Designing an antibody against an SDR family oxidoreductase

The target is an NAD(P)-dependent oxidoreductase of the SDR family from Actinomycetes, possibly just one domain of it. The site spans neighboring strands, a helix and nearby loops.

Target sequence: MYAIPDQTGRLIVITGANSGTGKEAARRLAAAGARVLMAVRTVAKGEQALGEILTGQPNAQLEVRHIDLGLSCCFRGSPTPL

Starting antibody Fv: VH: QVQLQESGPGLVAPSQSLSITCTVSGFSLTDYDINWVRQPPGKGLEWLGMILLGGTTYYNSALKSRLSISKDNSKSQVFLKMNSLHTDDTARYYCARQELFFQYYWGQGTTLTVSS VL: DIVLTQSPASLSASVGETVTITCRASGNIGNNLAWYQQKQGKSPQLLVYYADNLADGVPSRFSGSGSGTQYSLKINSLQPEDFGSYYCQHNLSASSTFGGGTKLEIK

Predicted complex (target, then binder):
């Protein structure tokens, strides 16, 4: 598996980031310097995944956002395309 | 419209405990993280901690043994508790809503004086 | 832990001048830097987020710049309402830190 290029300054949205390939993508992109928005249906699982990533990467820049099916208006912060 | 308002005891003796309440309106605490920040008179801003939308908390490492943040989503209230108060804890205390890695909405702050 | 060093700590300038305030980070912060203005007796107000994005309602005479460890806030054509204190801030997932602040006084 090759290394992810430097992502410093990028904001990346990952749906389903609380488990599986979504969580692994969030972990790797944050390690490469990205700001990662973890868009999840189940906030508690998202916050658990965040905490697990931070154990290995205390300076990572991830935030959990709640998504409802078909609703993007519930994201925290700016509604701009992320 | 989004609003945050802090309320607290104003004056507290050293070694006592503090409880400050942040009451929010115009949004749900289930959708946004809340930060706590303080400012001693004539000095700069100091981050104290945050509570995430799901209830997970993080604290300033220098203060974490004395801090507790909790919330009641149904009352739209966030609570900052601090024990073992010192005169150095005299400050204006703010709550602020977390946007994506910054805070746009702040309360007006409430002043705490710790004095014997 | 990331430490933010603001300079200068204080600054006097006349209306119409251009001033620049700097914020140096102890490590690369990836443009995750915000600037706040605080007028005496008031809450902080966001000016700039992500190093160079102007917040809604902020006059265009304000601008942010920088990357890596070096960041600046520039105020063109200084107005009387611009006096007060300015803070830089870096946010991580589980922590936040502020610079020491810069007090801007109008001559």
């Amino acid at each position: 598996m090759y290394a992810i290029p430097d992502q410093t300054g990028r904001l990346i949205v990952i749906t389903g980031a609380n488990s599986g390939t979504g969580k692994e993508a969030a972990r790797r992109l944050a390690a490469a310097g990205a700001r990662v928005l973890m868009a999840v249906r189940t906030v508690a699982k998202g916050e658990q995944a965040l905490g697990e990533i931070l154990t290995g990467q205390p300076n990572a820049q991830l935030e959990v956002r709640h998504i409802d099916l078909g609703l993007s208006c519930c994201f925290r912060g700016s509604p701009t395309p992320l | 419209q989004v609003q945050l308002q802090e309320s607290g005891p104003g004056l507290v003796a050293p070694s006592q405990s503090l409880s400050i309440t942040c009451t929010v309106s115009g949004f749900s605490l289930t959708d946004y993280d809340i930060n706590w920040v303080r400012q001693p008179p004539g000095k700069g801003l100091e981050w104290l901690g945050m509570i995430l939308l799901g209830g997970t908390t993080y604290y300033n490492s220098a203060l974490k043994s004395r801090l507790s943040i909790s919330k009641d989503n149904s009352k739209s209230q966030v609570f900052l508790k601090m024990n073992s108060l010192h005169t150095d804890d005299t400050a204006r205390y703010y709550c602020a809503r977390q946007e994506l890695f910054f805070q746009y909405y702040w309360g007006q702050g409430t002043t705490l004086t710790v004095s014997s | 832990d990331i430490v933010l060093t603001q300079s200068p700590a204080s600054l006097s300038a006349s209306v119409g001048e251009t001033v620049t305030i700097t914020c140096r980070a102890s490590g690369n912060i990836g443009n995750n830097l915000a600037w706040y203005q605080q007028k005496q007796g008031k809450s902080p107000q966001l000016l700039v987020y992500y190093a160079d994005n102007l917040a809604d309602g902020v006059p265009s005479r304000f601008s942010g710049s920088g990357s890596g460890t070096q960041y600046s806030l520039k105020i063109n054509s200084l107005q009387p309402e611009d006096f007060g204190s300015y803070y830089c801030q870096h946010n991580l997932s589980a922590s936040s830190t502020f610079g020491g602040g810069t007090k801007l006084e109008i001559k």

Numbering is sequential along each chain. All structures and binding effects here are computed, and none has been tested experimentally. Each design is made from, and compared with, the best design so far.

Problem: Light-chain Leu92, in CDR-L3, rests against target Asn59. Is L92T predicted to be harmful or helpful?

Solution: Neither, apparently. Threonine keeps that contact, although two light-chain contacts with target Arg35 disappear. This loop contact seems to tolerate a smaller, polar side chain. Leucine stays.

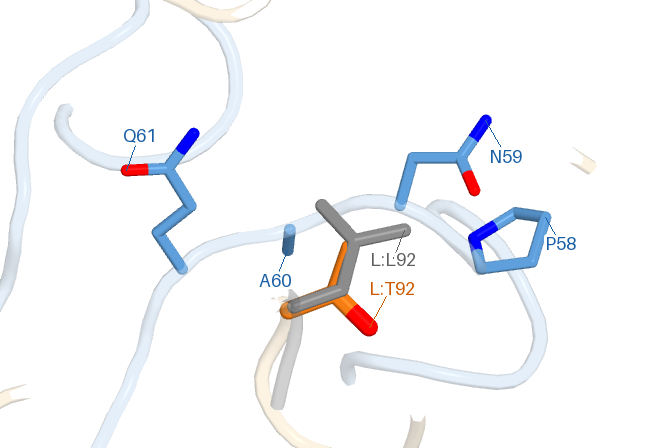
Light-chain L92T near target Asn59, with the old side chain gray, the new one orange and target residues blue. In every panel, a dashed line is a polar contact in that particular model; the text counts only contacts that most of the models share.

Problem: Heavy-chain Asp31, in CDR-H1, grazes target His66, while light-chain Tyr50, in CDR-L2, lies against target Arg35. Does D31E/Y50H make the modeled association less stable?

Solution: No, it becomes more stable, and both replacements carry forward. Glu31 packs against and hydrogen-bonds to His66, while His50 keeps the Arg35 contact. Glutamate's longer reach may help, but neither replacement is tried alone.

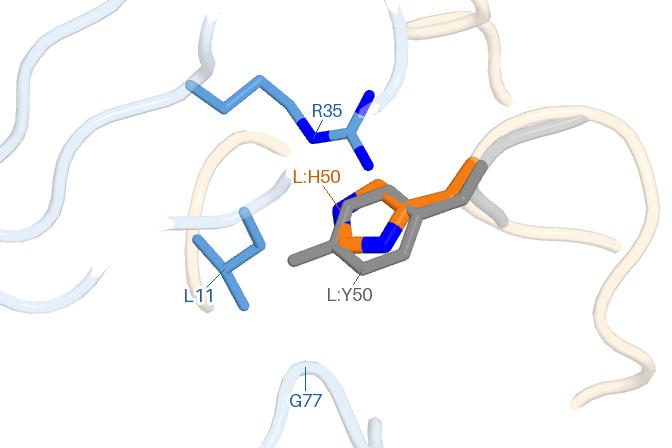
Light-chain Y50H near target Leu11, Arg35 and Gly77.

Problem: Light-chain Gly30, in CDR-L1, hydrogen-bonds to target Arg35 through its backbone. Is G30H worth pursuing for binding?

Solution: No, it is predicted to bind far worse, with no reliable placement on the target. An imidazole ring may crowd the site, or the loop may need glycine's flexibility.

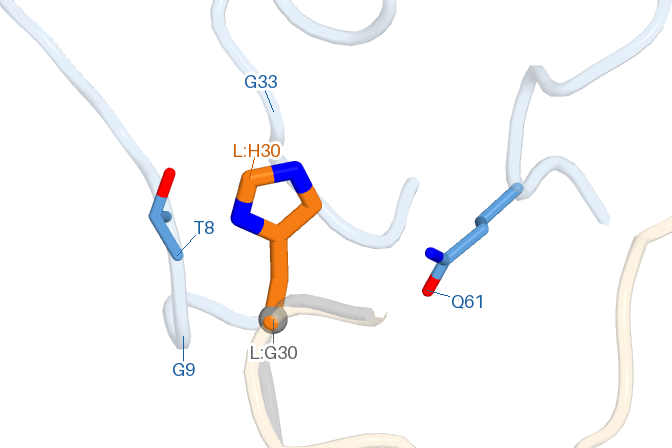
Light-chain G30H, overlaid on the earlier pose, near target Thr8, Gly9 and Gly33.

Problem: Heavy-chain Tyr58, in CDR-H2, leans on target Leu54, while heavy-chain Arg97, in CDR-H3, has no lasting target contact. Is Y58S/R97Q predicted to be harmful or helpful?

Solution: Harmful, apparently. Neither new residue holds a target contact, and heavy-chain Tyr104 leaves target Pro79. Uncovering the hydrophobic helix face is a plausible cost, though Arg97 could matter indirectly.

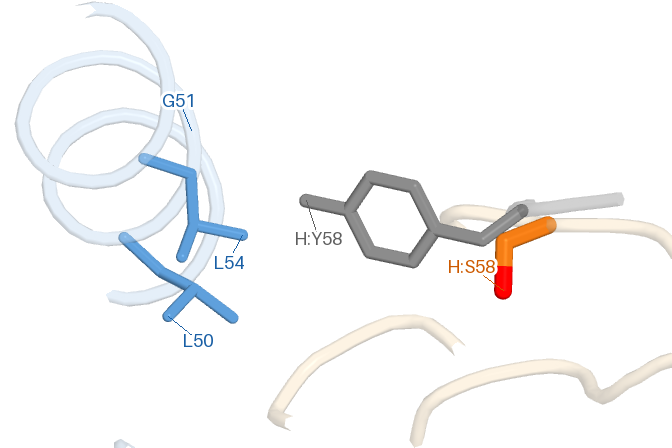
Heavy-chain Y58S near target Leu50, Gly51 and Leu54.

Problem: Light-chain Ser93, in CDR-L3, touches target Leu54 and hydrogen-bonds to the backbone of target Ala60 and Leu62. Does S93N make the modeled association less stable?

Solution: Yes, it becomes less stable. Asparagine keeps a Leu62 bond and meets target Leu50, but gives up Ala60 and Leu54. Its larger side chain may fit poorly between helix and strand.

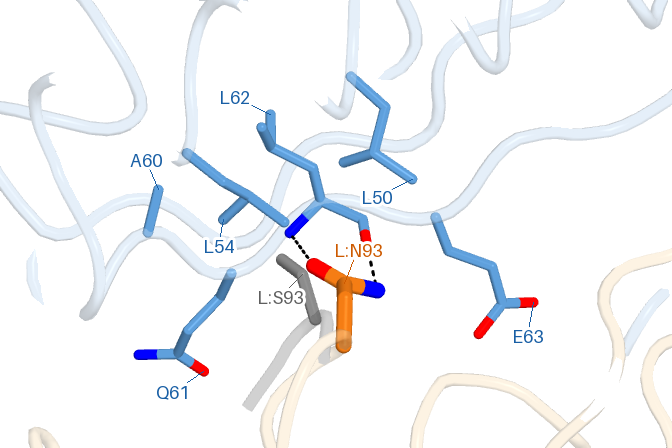
Light-chain S93N near target Leu50, Leu54, Ala60 and Leu62.

Problem: Heavy-chain Leu53, in CDR-H2, contacts target Val43, Val64 and Arg65. Heavy-chain Phe101, in CDR-H3, covers target Arg35, Gln61, Leu62 and Glu63, its backbone bonding to Glu63. Is L53G/F101D worth pursuing for binding?

Solution: No, predicted binding is far worse, and no dependable complex emerges. Removing two hydrophobic side chains and putting a negative charge near Glu63 could each contribute.

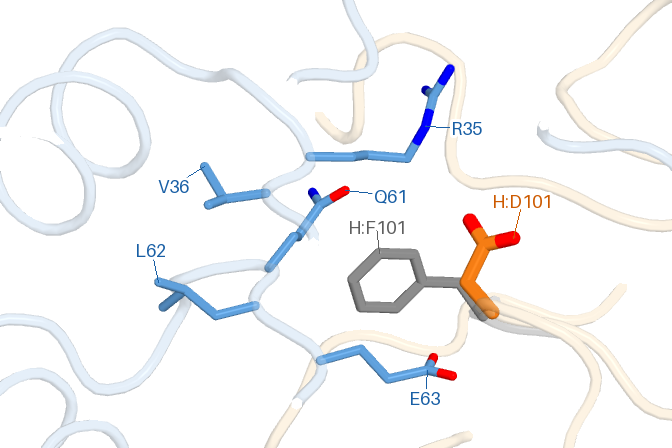
Heavy-chain F101D, overlaid on the earlier pose, near target Arg35, Gln61 and Glu63.

Problem: In CDR-H3, heavy-chain Leu100 touches target Leu37 and makes a backbone hydrogen bond to target Glu63, while Tyr104 lies on target Pro79 and Pro81. Is L100D/Y104E predicted to be harmful or helpful?

Solution: Very harmful, apparently, and the antibody's placement becomes uncertain. Carboxylates probably suit these nonpolar partners poorly, though the two effects cannot be separated.

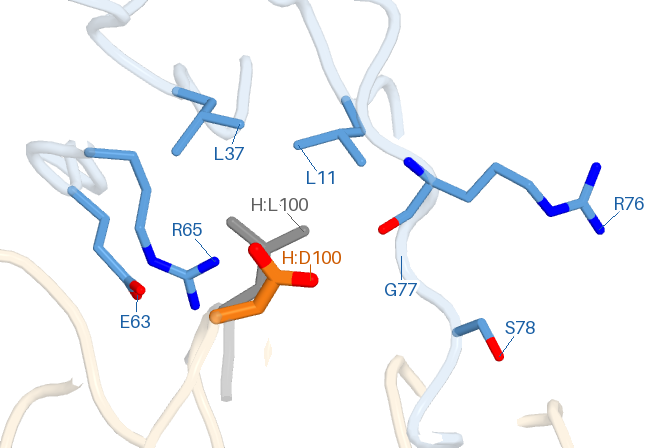
Heavy-chain L100D, overlaid on the earlier pose, near target Leu37, Glu63 and Arg65.

Problem: Heavy-chain Gly54, in CDR-H2, bonds through its backbone to target Glu47, and light-chain Ser93 contacts target Leu54, Ala60 and Leu62. Does G54K/S93Q make the modeled association less stable?

Solution: Yes, much less stable, with no trustworthy arrangement. Lysine might complement Glu47 in charge, but both replacements add bulk where backbones approach closely, and either could be responsible.

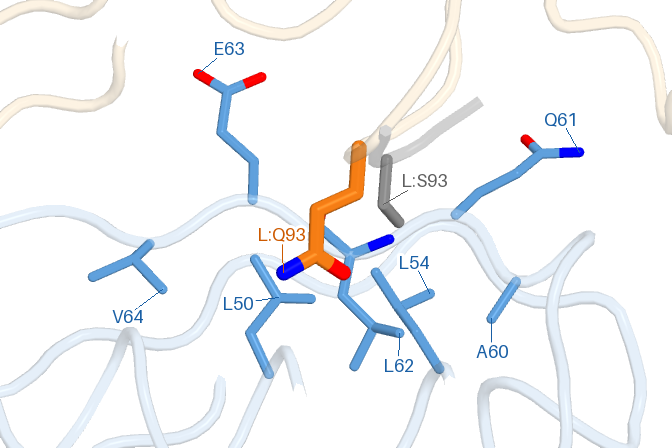
Light-chain S93Q, overlaid on the earlier pose, near target Leu54, Ala60 and Leu62.

Problem: Heavy-chain Leu100 sits against target Leu37, its backbone bonded to target Glu63. Is L100Y worth pursuing for binding?

Solution: Not for binding, which is predicted to be about the same. Tyrosine keeps Leu37 and reaches target Phe75, while heavy-chain Phe101 also meets Leu37. A ring evidently fits, but the extra contacts bring no clear gain, so leucine stays.

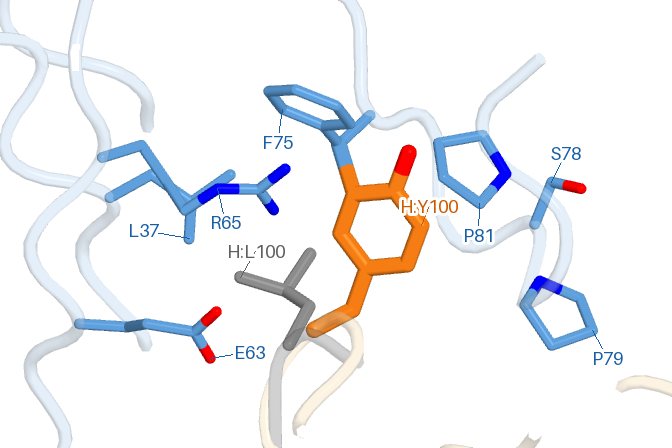
Heavy-chain L100Y near target Leu37 and Phe75.

Problem: Heavy-chain Phe102, in CDR-H3, makes no consistent target contact. Is F102M predicted to be harmful or helpful?

Solution: Neither, apparently. Methionine also stays off the target, which probably explains why this hydrophobic exchange matters little. Phenylalanine stays.

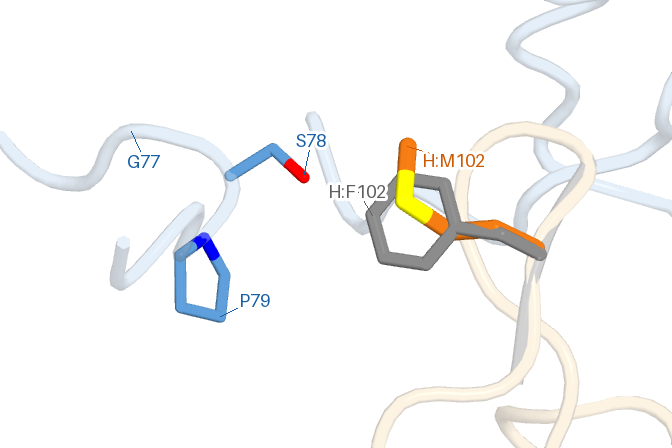
Heavy-chain F102M with target Gly77, Ser78 and Pro79.

Problem: Heavy-chain Leu53 nestles against target Val43, Val64 and Arg65, and light-chain Leu92 against target Asn59. Does L53W/L92M make the modeled association less stable?

Solution: Yes, far less stable, and no convincing complex forms. Since position 92 tolerates threonine, tryptophan's bulk is the likelier cause, though methionine is not tried alone.

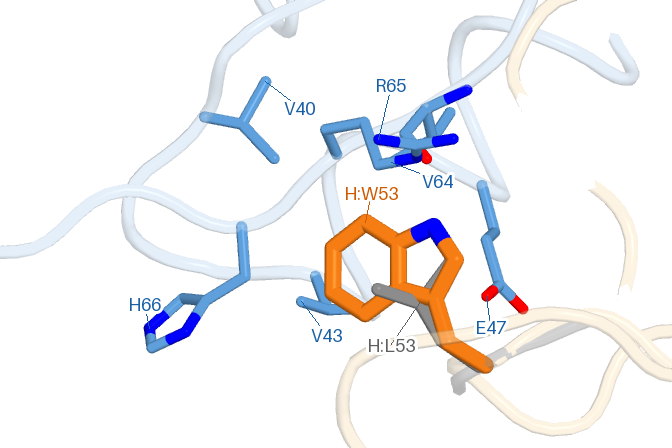
Heavy-chain L53W, overlaid on the earlier pose, near target Val43, Val64 and Arg65.

Problem: Light-chain Asn32, in CDR-L1, touches target Arg35 and hydrogen-bonds to target Gln61, while light-chain framework residue Tyr49 touches target Ser78. Is N32F/Y49Q worth pursuing for binding?

Solution: No, it is expected to bind far worse, without a well-defined position. Phenylalanine's side chain cannot hydrogen-bond to Gln61, and glutamine lacks tyrosine's flat surface, so either may contribute.

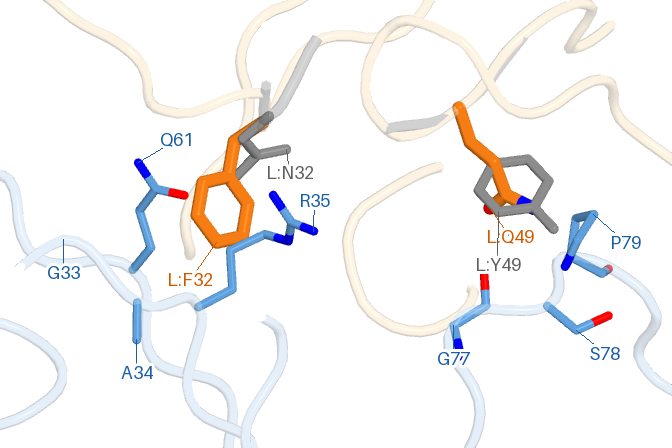
Light-chain N32F/Y49Q, overlaid on the earlier pose, near target Arg35, Gln61 and Ser78.

Problem: Heavy-chain Leu53 meets target Val43, Val64 and Arg65. Is L53F alone predicted to be harmful or helpful?

Solution: Very harmful, apparently, leaving no credible binding arrangement. Phenylalanine is hydrophobic too, so this spot probably needs leucine's size and branched shape, consistent with the glycine and tryptophan designs.

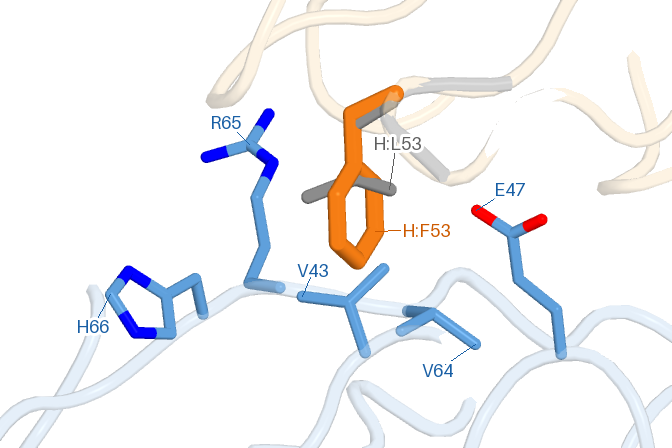
Heavy-chain L53F, overlaid on the earlier pose, near target Val43, Val64 and Arg65.

Problem: Heavy-chain Phe101 spreads over target Arg35, Gln61, Leu62 and Glu63. Does F101N make the modeled association less stable?

Solution: Yes, much less stable. Asparagine hydrogen-bonds to Arg35 and keeps the backbone bond to Glu63, but the packing disappears and the antibody shifts. A new hydrogen bond seemingly cannot replace the ring's broad contact.

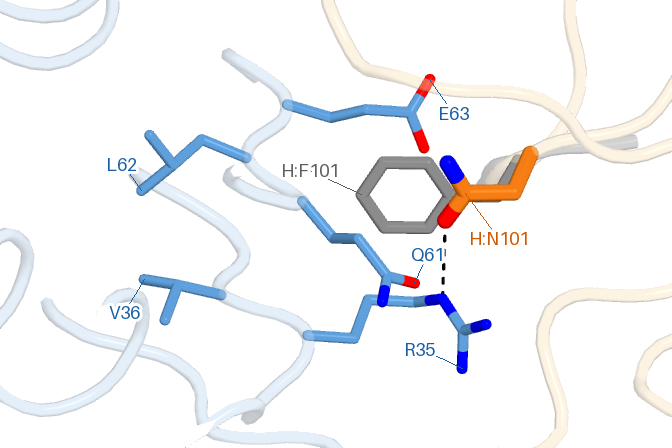
Heavy-chain F101N near target Arg35, Gln61, Leu62 and Glu63.

Problem: Heavy-chain Tyr32, in CDR-H1, only brushes target Arg65. Is Y32F worth pursuing for binding?

Solution: Not for binding, which is essentially unchanged in the prediction. Phenylalanine makes the same faint contact, suggesting that the hydroxyl adds little. Tyrosine stays.

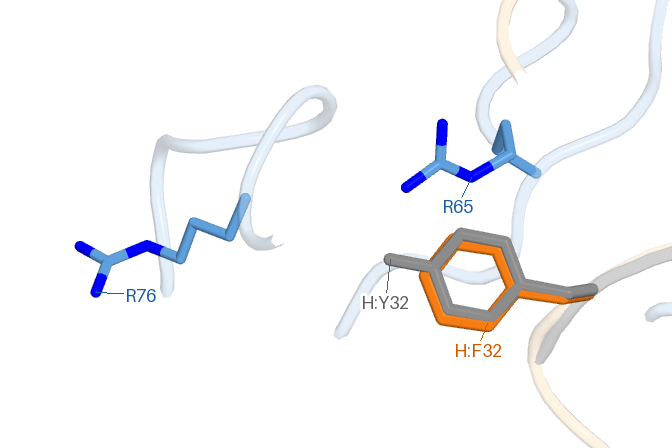
Heavy-chain Y32F with target Arg65 and Arg76.

Problem: Light-chain Asp56, in CDR-L2, touches target Thr80. Is D56E predicted to be harmful or helpful?

Solution: Neither, apparently. Glutamate keeps the charge but loses steady contact, so this peripheral interaction probably counts for little. Aspartate stays.

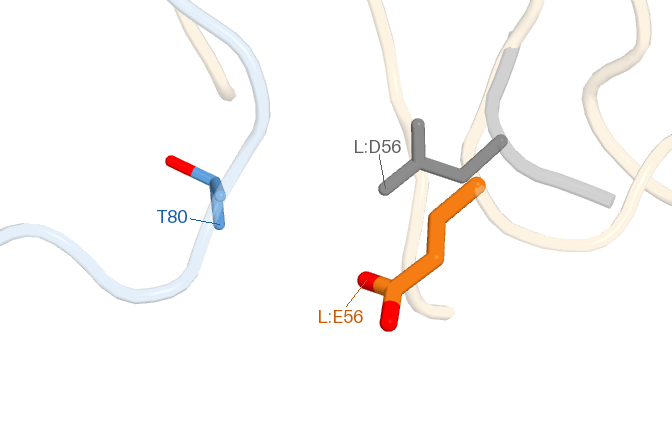
Light-chain D56E with target Thr80.

Problem: Light-chain Ser93 packs beside target Leu54 and bonds to the backbone of target Ala60 and Leu62. Does S93G make the modeled association less stable?

Solution: No, it becomes more stable, and the replacement carries forward. Glycine gives up those bonds and only skims target Leu62 and Glu63. Heavy-chain Gln98, Glu99 and Phe101 gain contacts with target Glu63, Arg65 and Leu11, respectively, while heavy-chain Leu100 loses its Glu63 bond and light-chain Asn32 its Gln61 packing. Removing the side chain may let the interface settle, which fits the poorer results with larger residues here.

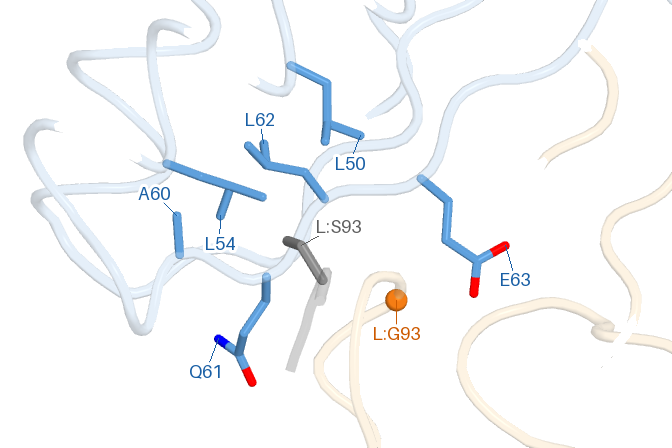
Light-chain S93G near target Leu54, Ala60, Leu62 and Glu63.

Problem: Light-chain Ala94, in CDR-L3, lightly touches target Leu54 and Leu62. Is A94S worth pursuing for binding?

Solution: No, predicted binding is far worse, and the model finds no reliable fit. A hydroxyl may be unwelcome beside two leucines, but such faint contacts do not explain so large an effect.

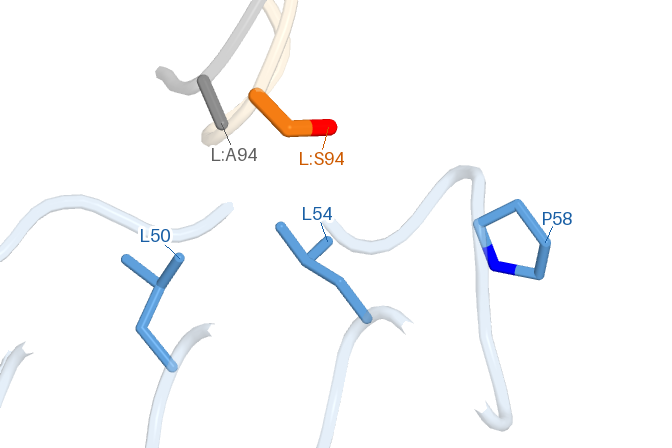
Light-chain A94S, overlaid on the earlier pose, near target Leu50, Leu54 and Pro58.

The best design overall combines heavy-chain D31E with light-chain Y50H/S93G. It is predicted to bind better than the starting antibody, with a confidently modeled interface.

Final sequence: VH: QVQLQESGPGLVAPSQSLSITCTVSGFSLTEYDINWVRQPPGKGLEWLGMILLGGTTYYNSALKSRLSISKDNSKSQVFLKMNSLHTDDTARYYCARQELFFQYYWGQGTTLTVSS VL: DIVLTQSPASLSASVGETVTITCRASGNIGNNLAWYQQKQGKSPQLLVYHADNLADGVPSRFSGSGSGTQYSLKINSLQPEDFGSYYCQHNLGASSTFGGGTKLEIK

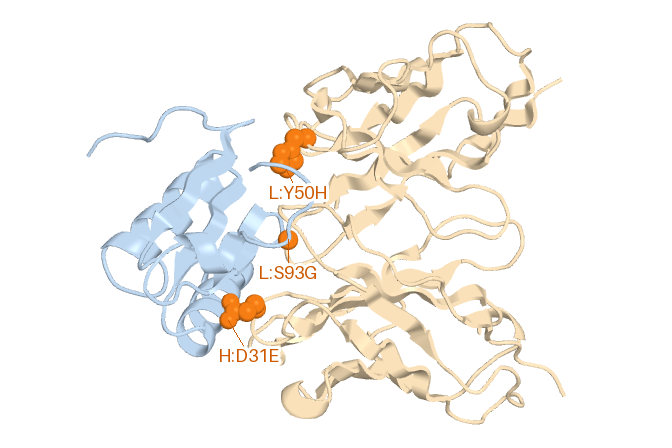
The final complex, with the target pale blue, the antibody pale orange and changed side chains as orange spheres.

The predictions favor a hydrophobic center: heavy-chain Phe101 across target Arg35 and Gln61 to Glu63, leucine at heavy-chain 53 against target Val43 and Val64, and leucine or tyrosine at heavy-chain 100 on target Leu37. Heavy-chain Tyr58 probably helps by covering target Leu50 and Leu54.

Around that center, the favored design supplies hydrogen bonds from heavy-chain Gly54 and Thr56 to target Glu47, heavy-chain Gln98 to target Glu63, and light-chain Asn32 to target Gln61. Heavy-chain Glu31 and light-chain His50, supported only as a pair, engage target His66 and Arg35.

The predictions also favor glycine at light-chain 30 and 93 and alanine at light-chain 94. They argue against added bulk at those positions, aromatic rings at heavy-chain 53, small polar residues at heavy-chain 101 and, less certainly, acidic residues on the hydrophobic contacts of CDR-H3.